Nanobody design against the Vibrio HigA antitoxin

The target was a HigA family addiction module antitoxin from Vibrio.

Target sequence: MIAWGSSERSNQNARTKHEPVGVGTILKTEFLDSLSISESKLASALGIDKSVVDGLISGDITITPLMAAKLAIALGTTPDFWLNIQHAVDIWQSHRAIETIQQSITPLVTQR

Starting nanobody, numbered sequentially along the chain: DVQLVESGGGLVQPGGSLRLSCAASGFTSSLKAMGWFRQAPGKEREFIGAIYFIADYTYYAVSEKGRFTISRDNSKNTLYLQMNSLRPEDTAVYYCAARTSLLGDPSDPRNYDYWGQGTLVTVSS

Co-folded model of the target and the binder:
Amino acid sequence: MIAWGSSERSNQNARTKHEPVGVGTILKTEFLDSLSISESKLASALGIDKSVVDGLISGDITITPLMAAKLAIALGTTPDFWLNIQHAVDIWQSHRAIETIQQSITPLVTQR
Amino acid sequence: DVQLVESGGGLVQPGGSLRLSCAASGFTSSLKAMGWFRQAPGKEREFIGAIYFIADYTYYAVSEKGRFTISRDNSKNTLYLQMNSLRPEDTAVYYCAARTSLLGDPSDPRNYDYWGQGTLVTVSS
């Protein structure tokens, strides 16, 4: 992790953190369970199929800006709250992917 | 239990800068977010902003105009408020607060479980 910013910040993201808690886990544990809101009730409030809510919770469906806005309205957050949670996961996963695929990718820019 | 102690307040001239600190101690693993509030004499406590620990996401009051920045240190036990371009109307007692739940509006002081004693900031020529 040597190409993208301060090495200490990049090392902390890659080495000191387990995969961050995802949108689905936060939605289920910190909102639905805490408020005693069923997946069906959330789906009805958002105007979507329950399978979409189930997919958000499992992580099979990635949150979109529209979905973040719907969740923000329904649950009293900002859209940014949800999107920033997903962004942290995406960063972590990208750094892990580099470790796996680095030997198969030809660098086009020489690093100093 | 969590204890919060603010520091860094004082007298500053208009246009100046201050950095407030809030040291958290005790059972800090229970915390989900921390925030800054202020209270000017004769006024209601006003939300400034909060940082959520789940992604170091910061959320600022709608009225905030980019002069204030919330951050925290590498240990995650110290919260900072960097205040720039200070004005006399920024004179207030500044409070650090912490919460153990993500439920409820971060601008509502009733949603915070722990509070510091406050630190006074006076902006005067």

All structures, and all judgments of whether a change strengthened, weakened or preserved binding, were computed rather than measured.

Step 1 made the changes Lys32Thr/Tyr57Arg/Leu103Thr, in the binder's CDR1, CDR2 and CDR3 loops respectively, and predicted affinity was lower. Neither the starting nanobody nor the variant could be placed reliably on the target, so contacts offered no explanation. The starting design remained the reference, the best design so far and the basis for the next step.

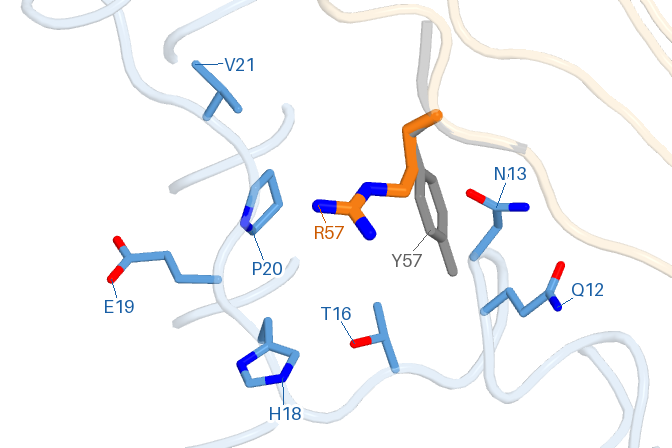
Tyr57Arg near target Gln12, Asn13, His18 and Glu19, with the old binder laid onto the new pose, the old side chain gray, the new one orange and target residues blue. These views use one predicted model apiece and draw its polar contacts as dashes; some don't hold up in repeat predictions, and the text doesn't count them.

Step 2, Asp105Leu in CDR3, was strongly favored by the calculation. The binder now had a credible pose, in which Leu105 rested against target Thr77. Aspartate is costly to remove from water, whereas leucine can cover a threonine's methyl group without burying a charge, which may explain the gain. This variant became the reference.

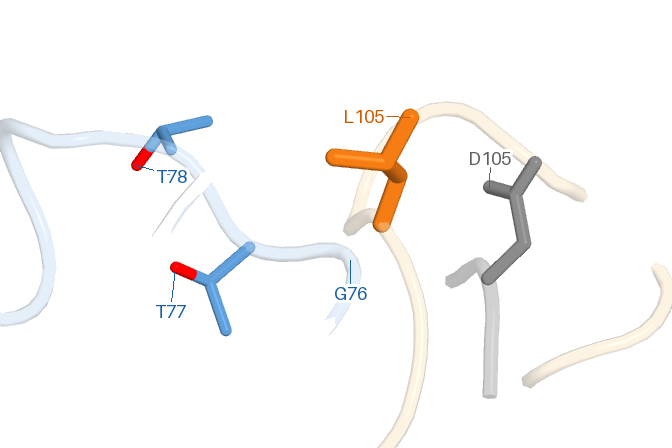
Asp105Leu with target Gly76, Thr77 and Thr78.

Step 3 changed the next residue, Pro106Val, and was predicted to be very harmful. Pro106 had only grazed target Thr78, yet with valine the binder no longer had a reliable pose. So light a contact seemed unlikely to explain the loss; more plausibly, the proline ring held CDR3 in a useful shape. Proline was kept.

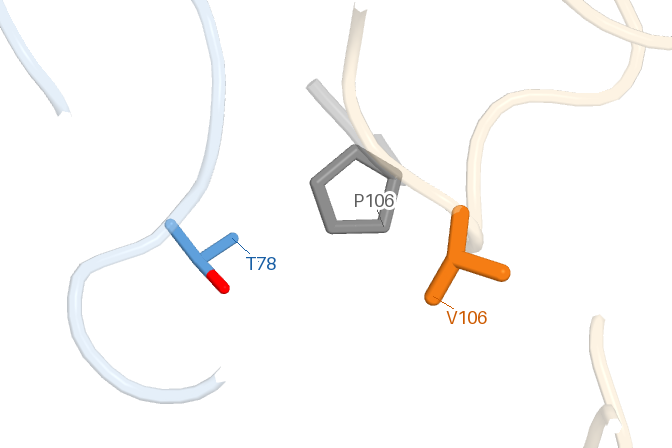
Pro106Val beside target Thr78.

In step 4, Ala55Tyr in CDR2 gave much lower predicted affinity. Alanine had lightly brushed target Asn84, Ile85 and Ala88. Tyrosine lay against target Pro20 and Ala88 and hydrogen-bonded to the backbone of Val21. Elsewhere, binder Gly104 and Leu105 gained backbone hydrogen bonds with target Gly76, while binder Tyr59 came away from target Asp80. Accommodating the large ring may have cost more than the new bonds returned, and alanine stayed.

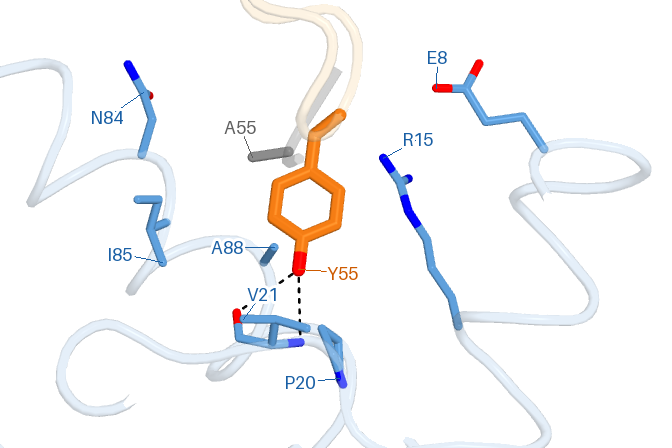
Ala55Tyr among target Pro20, Val21, Asn84, Ile85 and Ala88.

Step 5 tried Tyr52Trp, also in CDR2, and the predicted effect was strongly negative. Tyr52 had sat against the aromatic ring of Phe81, on a target helix, but the variant could not be positioned with confidence. The larger indole probably did not fit the space that suited tyrosine. The reference was unchanged.

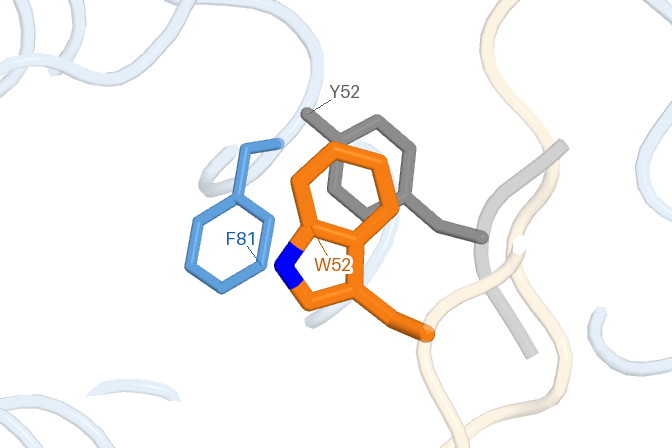
Tyr52Trp beside target Phe81.

Step 6, Met34Ile in CDR1, was predicted to be helpful. Both side chains contacted Trp4, near the target's N terminus, but the pose shifted: binder framework residue Leu79 now also met Trp4, and binder Pro106 settled against target Thr78. The shorter, branched isoleucine may have allowed a better fit around the tryptophan. Ile34 joined Leu105 in the reference.

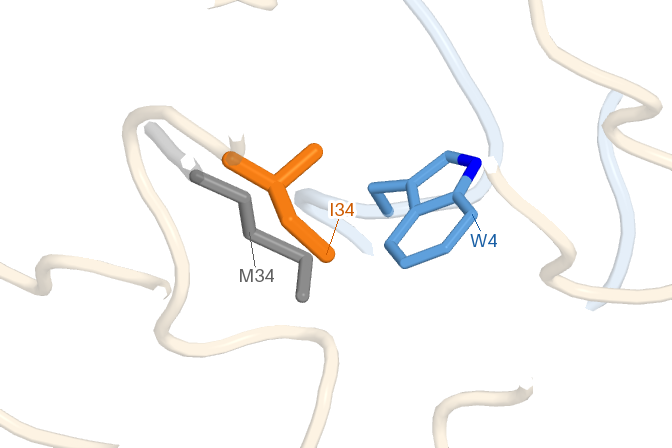
Met34Ile beside target Trp4.

Step 7 made Ile34Trp at the same position and was predicted to be harmless, with no clear benefit. Unlike isoleucine, tryptophan had no lasting contact with the target. The binder moved, its Ala24 and Phe53 left target Trp4, and its Lys32 lost a salt bridge to target Glu30, while its Ala55 gained packing against target Asn84. The contacts did not explain why these losses cost so little. Ile34 was retained.

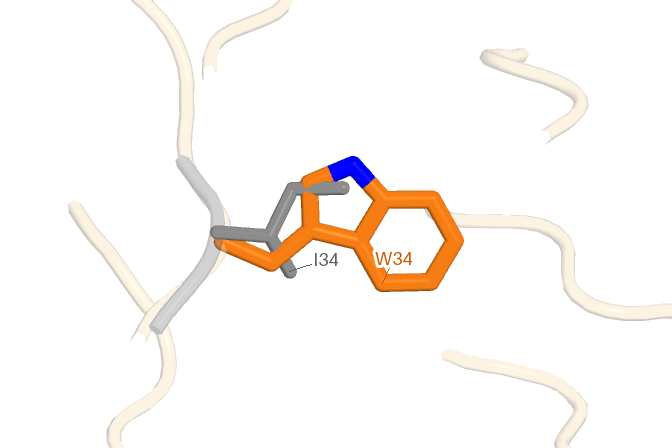
Ile34Trp, with the old binder laid onto the new pose and no target residue near enough to draw.

Step 8 combined Ile34Met/Leu103Pro/Leu105Pro, which the calculation strongly disfavored. Pro103 kept leucine's contacts with target Phe31 and Leu35, but Pro105 only skimmed target Gly76, where leucine had covered Thr77. In the shifted pose, binder residues 24, 34 and 53 all lost target Trp4, and binder Tyr57 replaced Tyr59 against target Asp80. The added prolines may have distorted CDR3, although no single change could be blamed. None was carried forward.

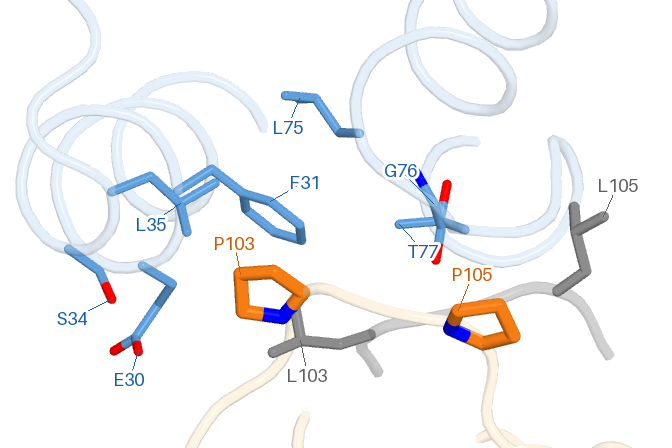
Leu103Pro and Leu105Pro with target Phe31, Leu35, Gly76 and Thr77.

With Ile34Tyr in step 9, predicted affinity was much lower. Tyrosine made no stable target contact and the pose moved, separating binder Ala24 and Phe53 from target Trp4 and binder Ile54 from target Val21. Binder Leu105 did gain a backbone hydrogen bond with target Gly76. Neither bulk nor the losses at Trp4 could be the whole explanation, since tryptophan had shared both and been tolerated. The disturbance at Ile54 was one possible difference. The reference kept isoleucine.

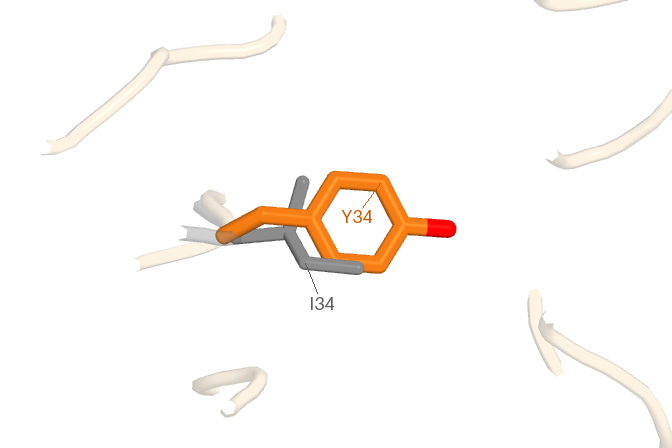
Ile34Tyr, with the old binder laid onto the new pose and no target residue within drawing range.

Step 10 introduced Leu103Val/Ser107Asp/Asp108Asn in CDR3, and predicted affinity was higher. Valine met target Phe31 and Leu35 as leucine had, and positions 107 and 108 had no persistent target contact before or after. The new interactions involved the binder's backbone: Gly104 and Leu105 hydrogen-bonded to the backbone of target Gly76, and Ala55 to target Asn11. This suggested that the loops were better seated, without showing which change was responsible. All three entered the reference.

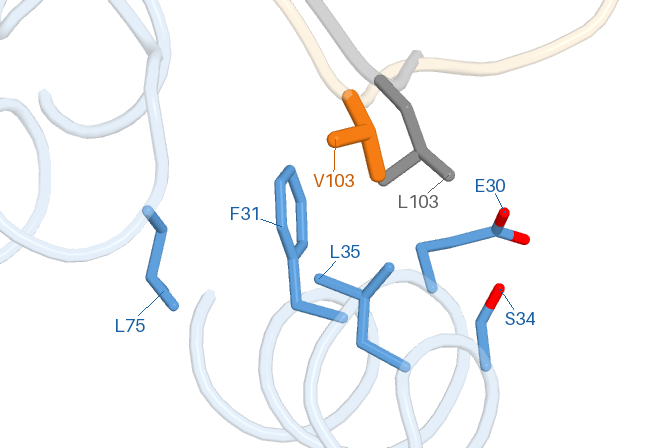
Leu103Val with target Glu30, Phe31, Ser34, Leu35 and Leu75.

Step 11, Leu31Ser/Tyr57Pro/Gly104Arg, had a strongly negative predicted effect. In the reference, binder Leu31 just reached target Trp4, Tyr57 lay against target Phe81 and Asn84, and Gly104 bonded to target Gly76. The variant had no dependable pose. Proline removed an aromatic ring and a backbone NH, and arginine put bulk and charge where the two backbones met; either could have mattered, as could the serine. The set was dropped.

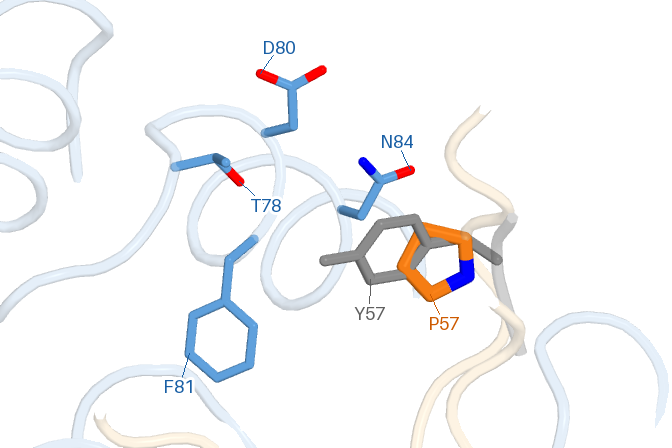
Tyr57Pro with target Thr78, Asp80, Phe81 and Asn84, the variant laid onto the earlier design's pose.

Step 12 tested Gly104Leu alone, and it was predicted to be very harmful. Glycine's backbone had been hydrogen-bonded to target Gly76, whereas the leucine variant could not be reliably placed. An uncharged side chain was therefore enough to cause trouble here. The loop probably needed glycine's small size or its unusual backbone freedom to approach the target, and Gly104 stayed.

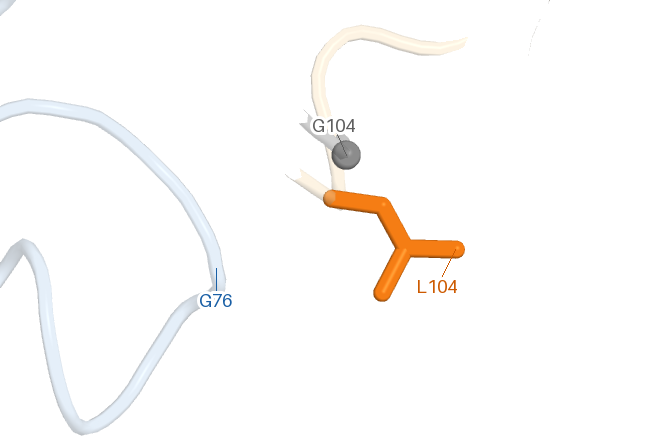
Gly104Leu beside target Gly76.

In step 13, Ile54Met in CDR2 was disfavored by the calculation. Isoleucine had fitted against a hydrophobic patch formed by target Val21, Ile26 and Ile85. Methionine kept Ile26 and Ile85 but exchanged Val21 for Phe81, and the bond from binder Ala55 to target Asn11 disappeared. As both side chains are nonpolar, the patch seemed to prefer the compact, branched shape. Ile54 was kept.

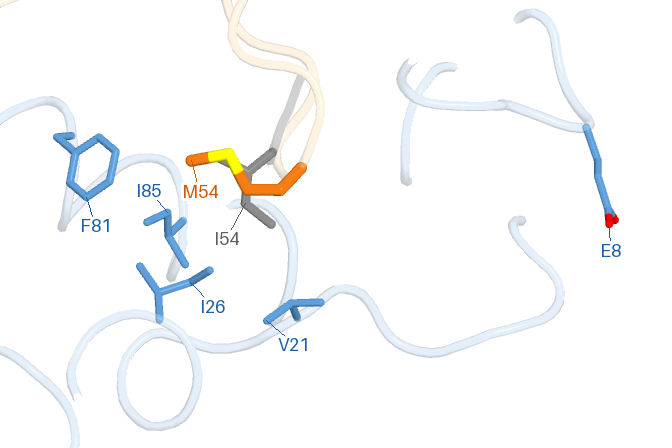
Ile54Met among target Val21, Ile26, Phe81 and Ile85.

Step 14 made Leu105Phe in CDR3, and predicted affinity was lower. Phenylalanine preserved the backbone bond with target Gly76 and the packing against Thr77, and also leaned on Gly76. Farther away, however, binder Ala55 lost its bond to target Asn11 and binder Leu79 lost target Trp4. The ring may have gained local contact at the expense of the overall fit. Leucine remained in the reference.

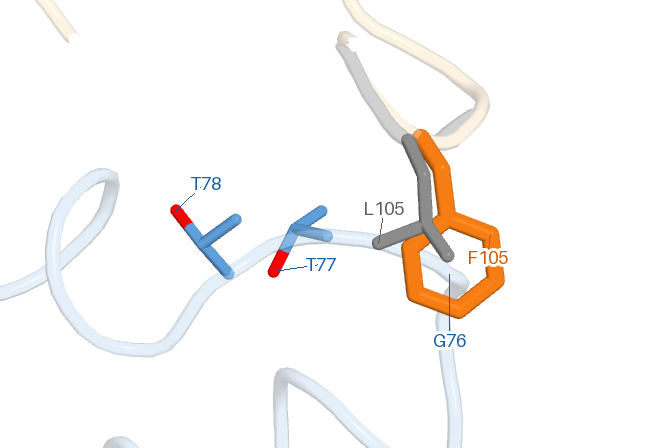
Leu105Phe with target Gly76, Thr77 and Thr78.

Step 15, Tyr57Asn in CDR2, was strongly disfavored by the calculation. Asparagine stayed against target Asn84 and formed a hydrogen bond to it, but no longer reached Phe81. Binder Ala55, Tyr59 and Pro106 also lost their respective contacts with target Asn11, Asp80 and Thr78. A polar bond, which must compete with water, apparently could not replace the aromatic packing. Tyr57 was retained.

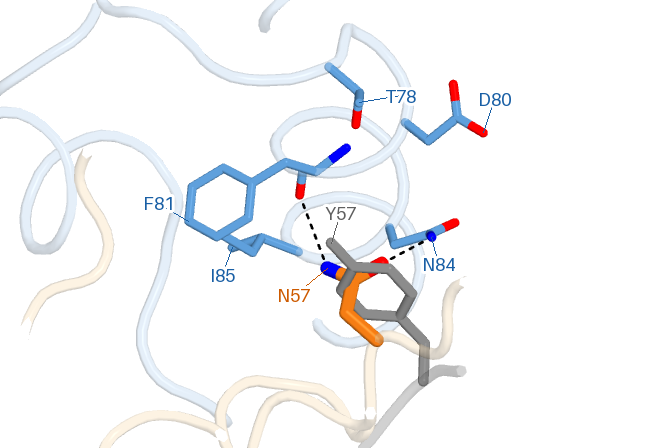
Tyr57Asn with target Thr78, Asp80, Phe81, Asn84 and Ile85.

Step 16 applied Ala55Tyr to the current reference, and the predicted effect was strongly negative. Alanine had touched target Ile85 and bonded through its backbone to Asn11. Tyrosine spread across target Asn13, Pro20, Ile85 and Ala88 and bonded to the Val21 backbone instead. Binder Tyr57 gained a hydrogen bond to the backbone of target Asn84 but left Phe81, while binder Ile54 left target Val21 and binder Tyr59 left target Thr78. As in step 4, the ring seemed to win its contacts by displacing its neighbors, and it was not kept.

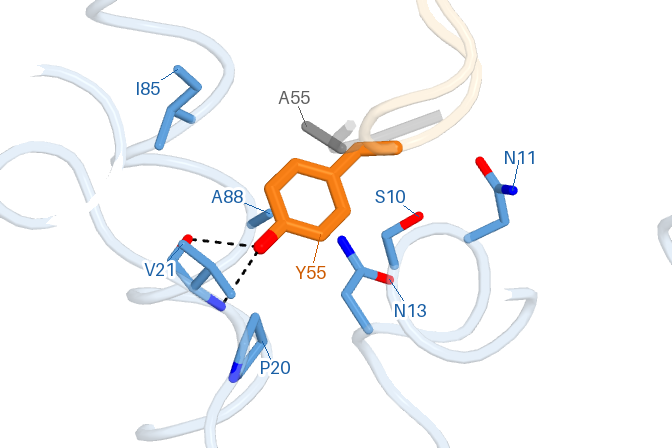
Ala55Tyr among target Asn11, Asn13, Pro20, Val21, Ile85 and Ala88.

The best design overall was the reference from step 10, carrying Met34Ile/Leu103Val/Asp105Leu/Ser107Asp/Asp108Asn. Its predicted affinity was much higher than that of the starting nanobody, and its interface was modelled with moderate confidence.

Final sequence: DVQLVESGGGLVQPGGSLRLSCAASGFTSSLKAIGWFRQAPGKEREFIGAIYFIADYTYYAVSEKGRFTISRDNSKNTLYLQMNSLRPEDTAVYYCAARTSLVGLPDNPRNYDYWGQGTLVTVSS

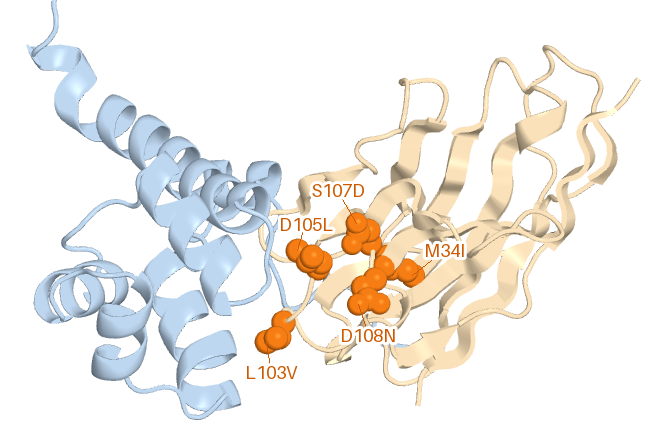
The whole final complex, with the target pale blue, the binder pale orange and the side chains that differ from the start as orange spheres.

Taken together, the predictions favored a binder that covered the target's hydrophobic helix surfaces with closely fitted side chains. In CDR2 this meant tyrosines at 52 and 57 against target Phe81, a branched isoleucine at 54 against target Val21, Ile26 and Ile85, and a small alanine at 55, with Tyr59 on target Thr78 and Asp80. In CDR3 it meant aliphatic residues at 102 and 103 around target Phe31, glycine at 104 for backbone pairing with target Gly76, leucine at 105 on target Thr77, and proline at 106.

Isoleucine was favored over methionine at binder position 34, where it joined other loop and framework residues around target Trp4. That contact deserved caution, because positions 34 and 79 normally face a nanobody's core. Tryptophan at 34 also gave up both this contact and the salt bridge from binder Lys32 to target Glu30 at little predicted cost.

The predictions argued against aspartate or phenylalanine at binder position 105, larger residues at 52, 55 or 104, tyrosine at 34, methionine at 54, and removing the ring at 57 or 106. They repeatedly favored preserving the fit of the whole interface over adding contacts at a single position.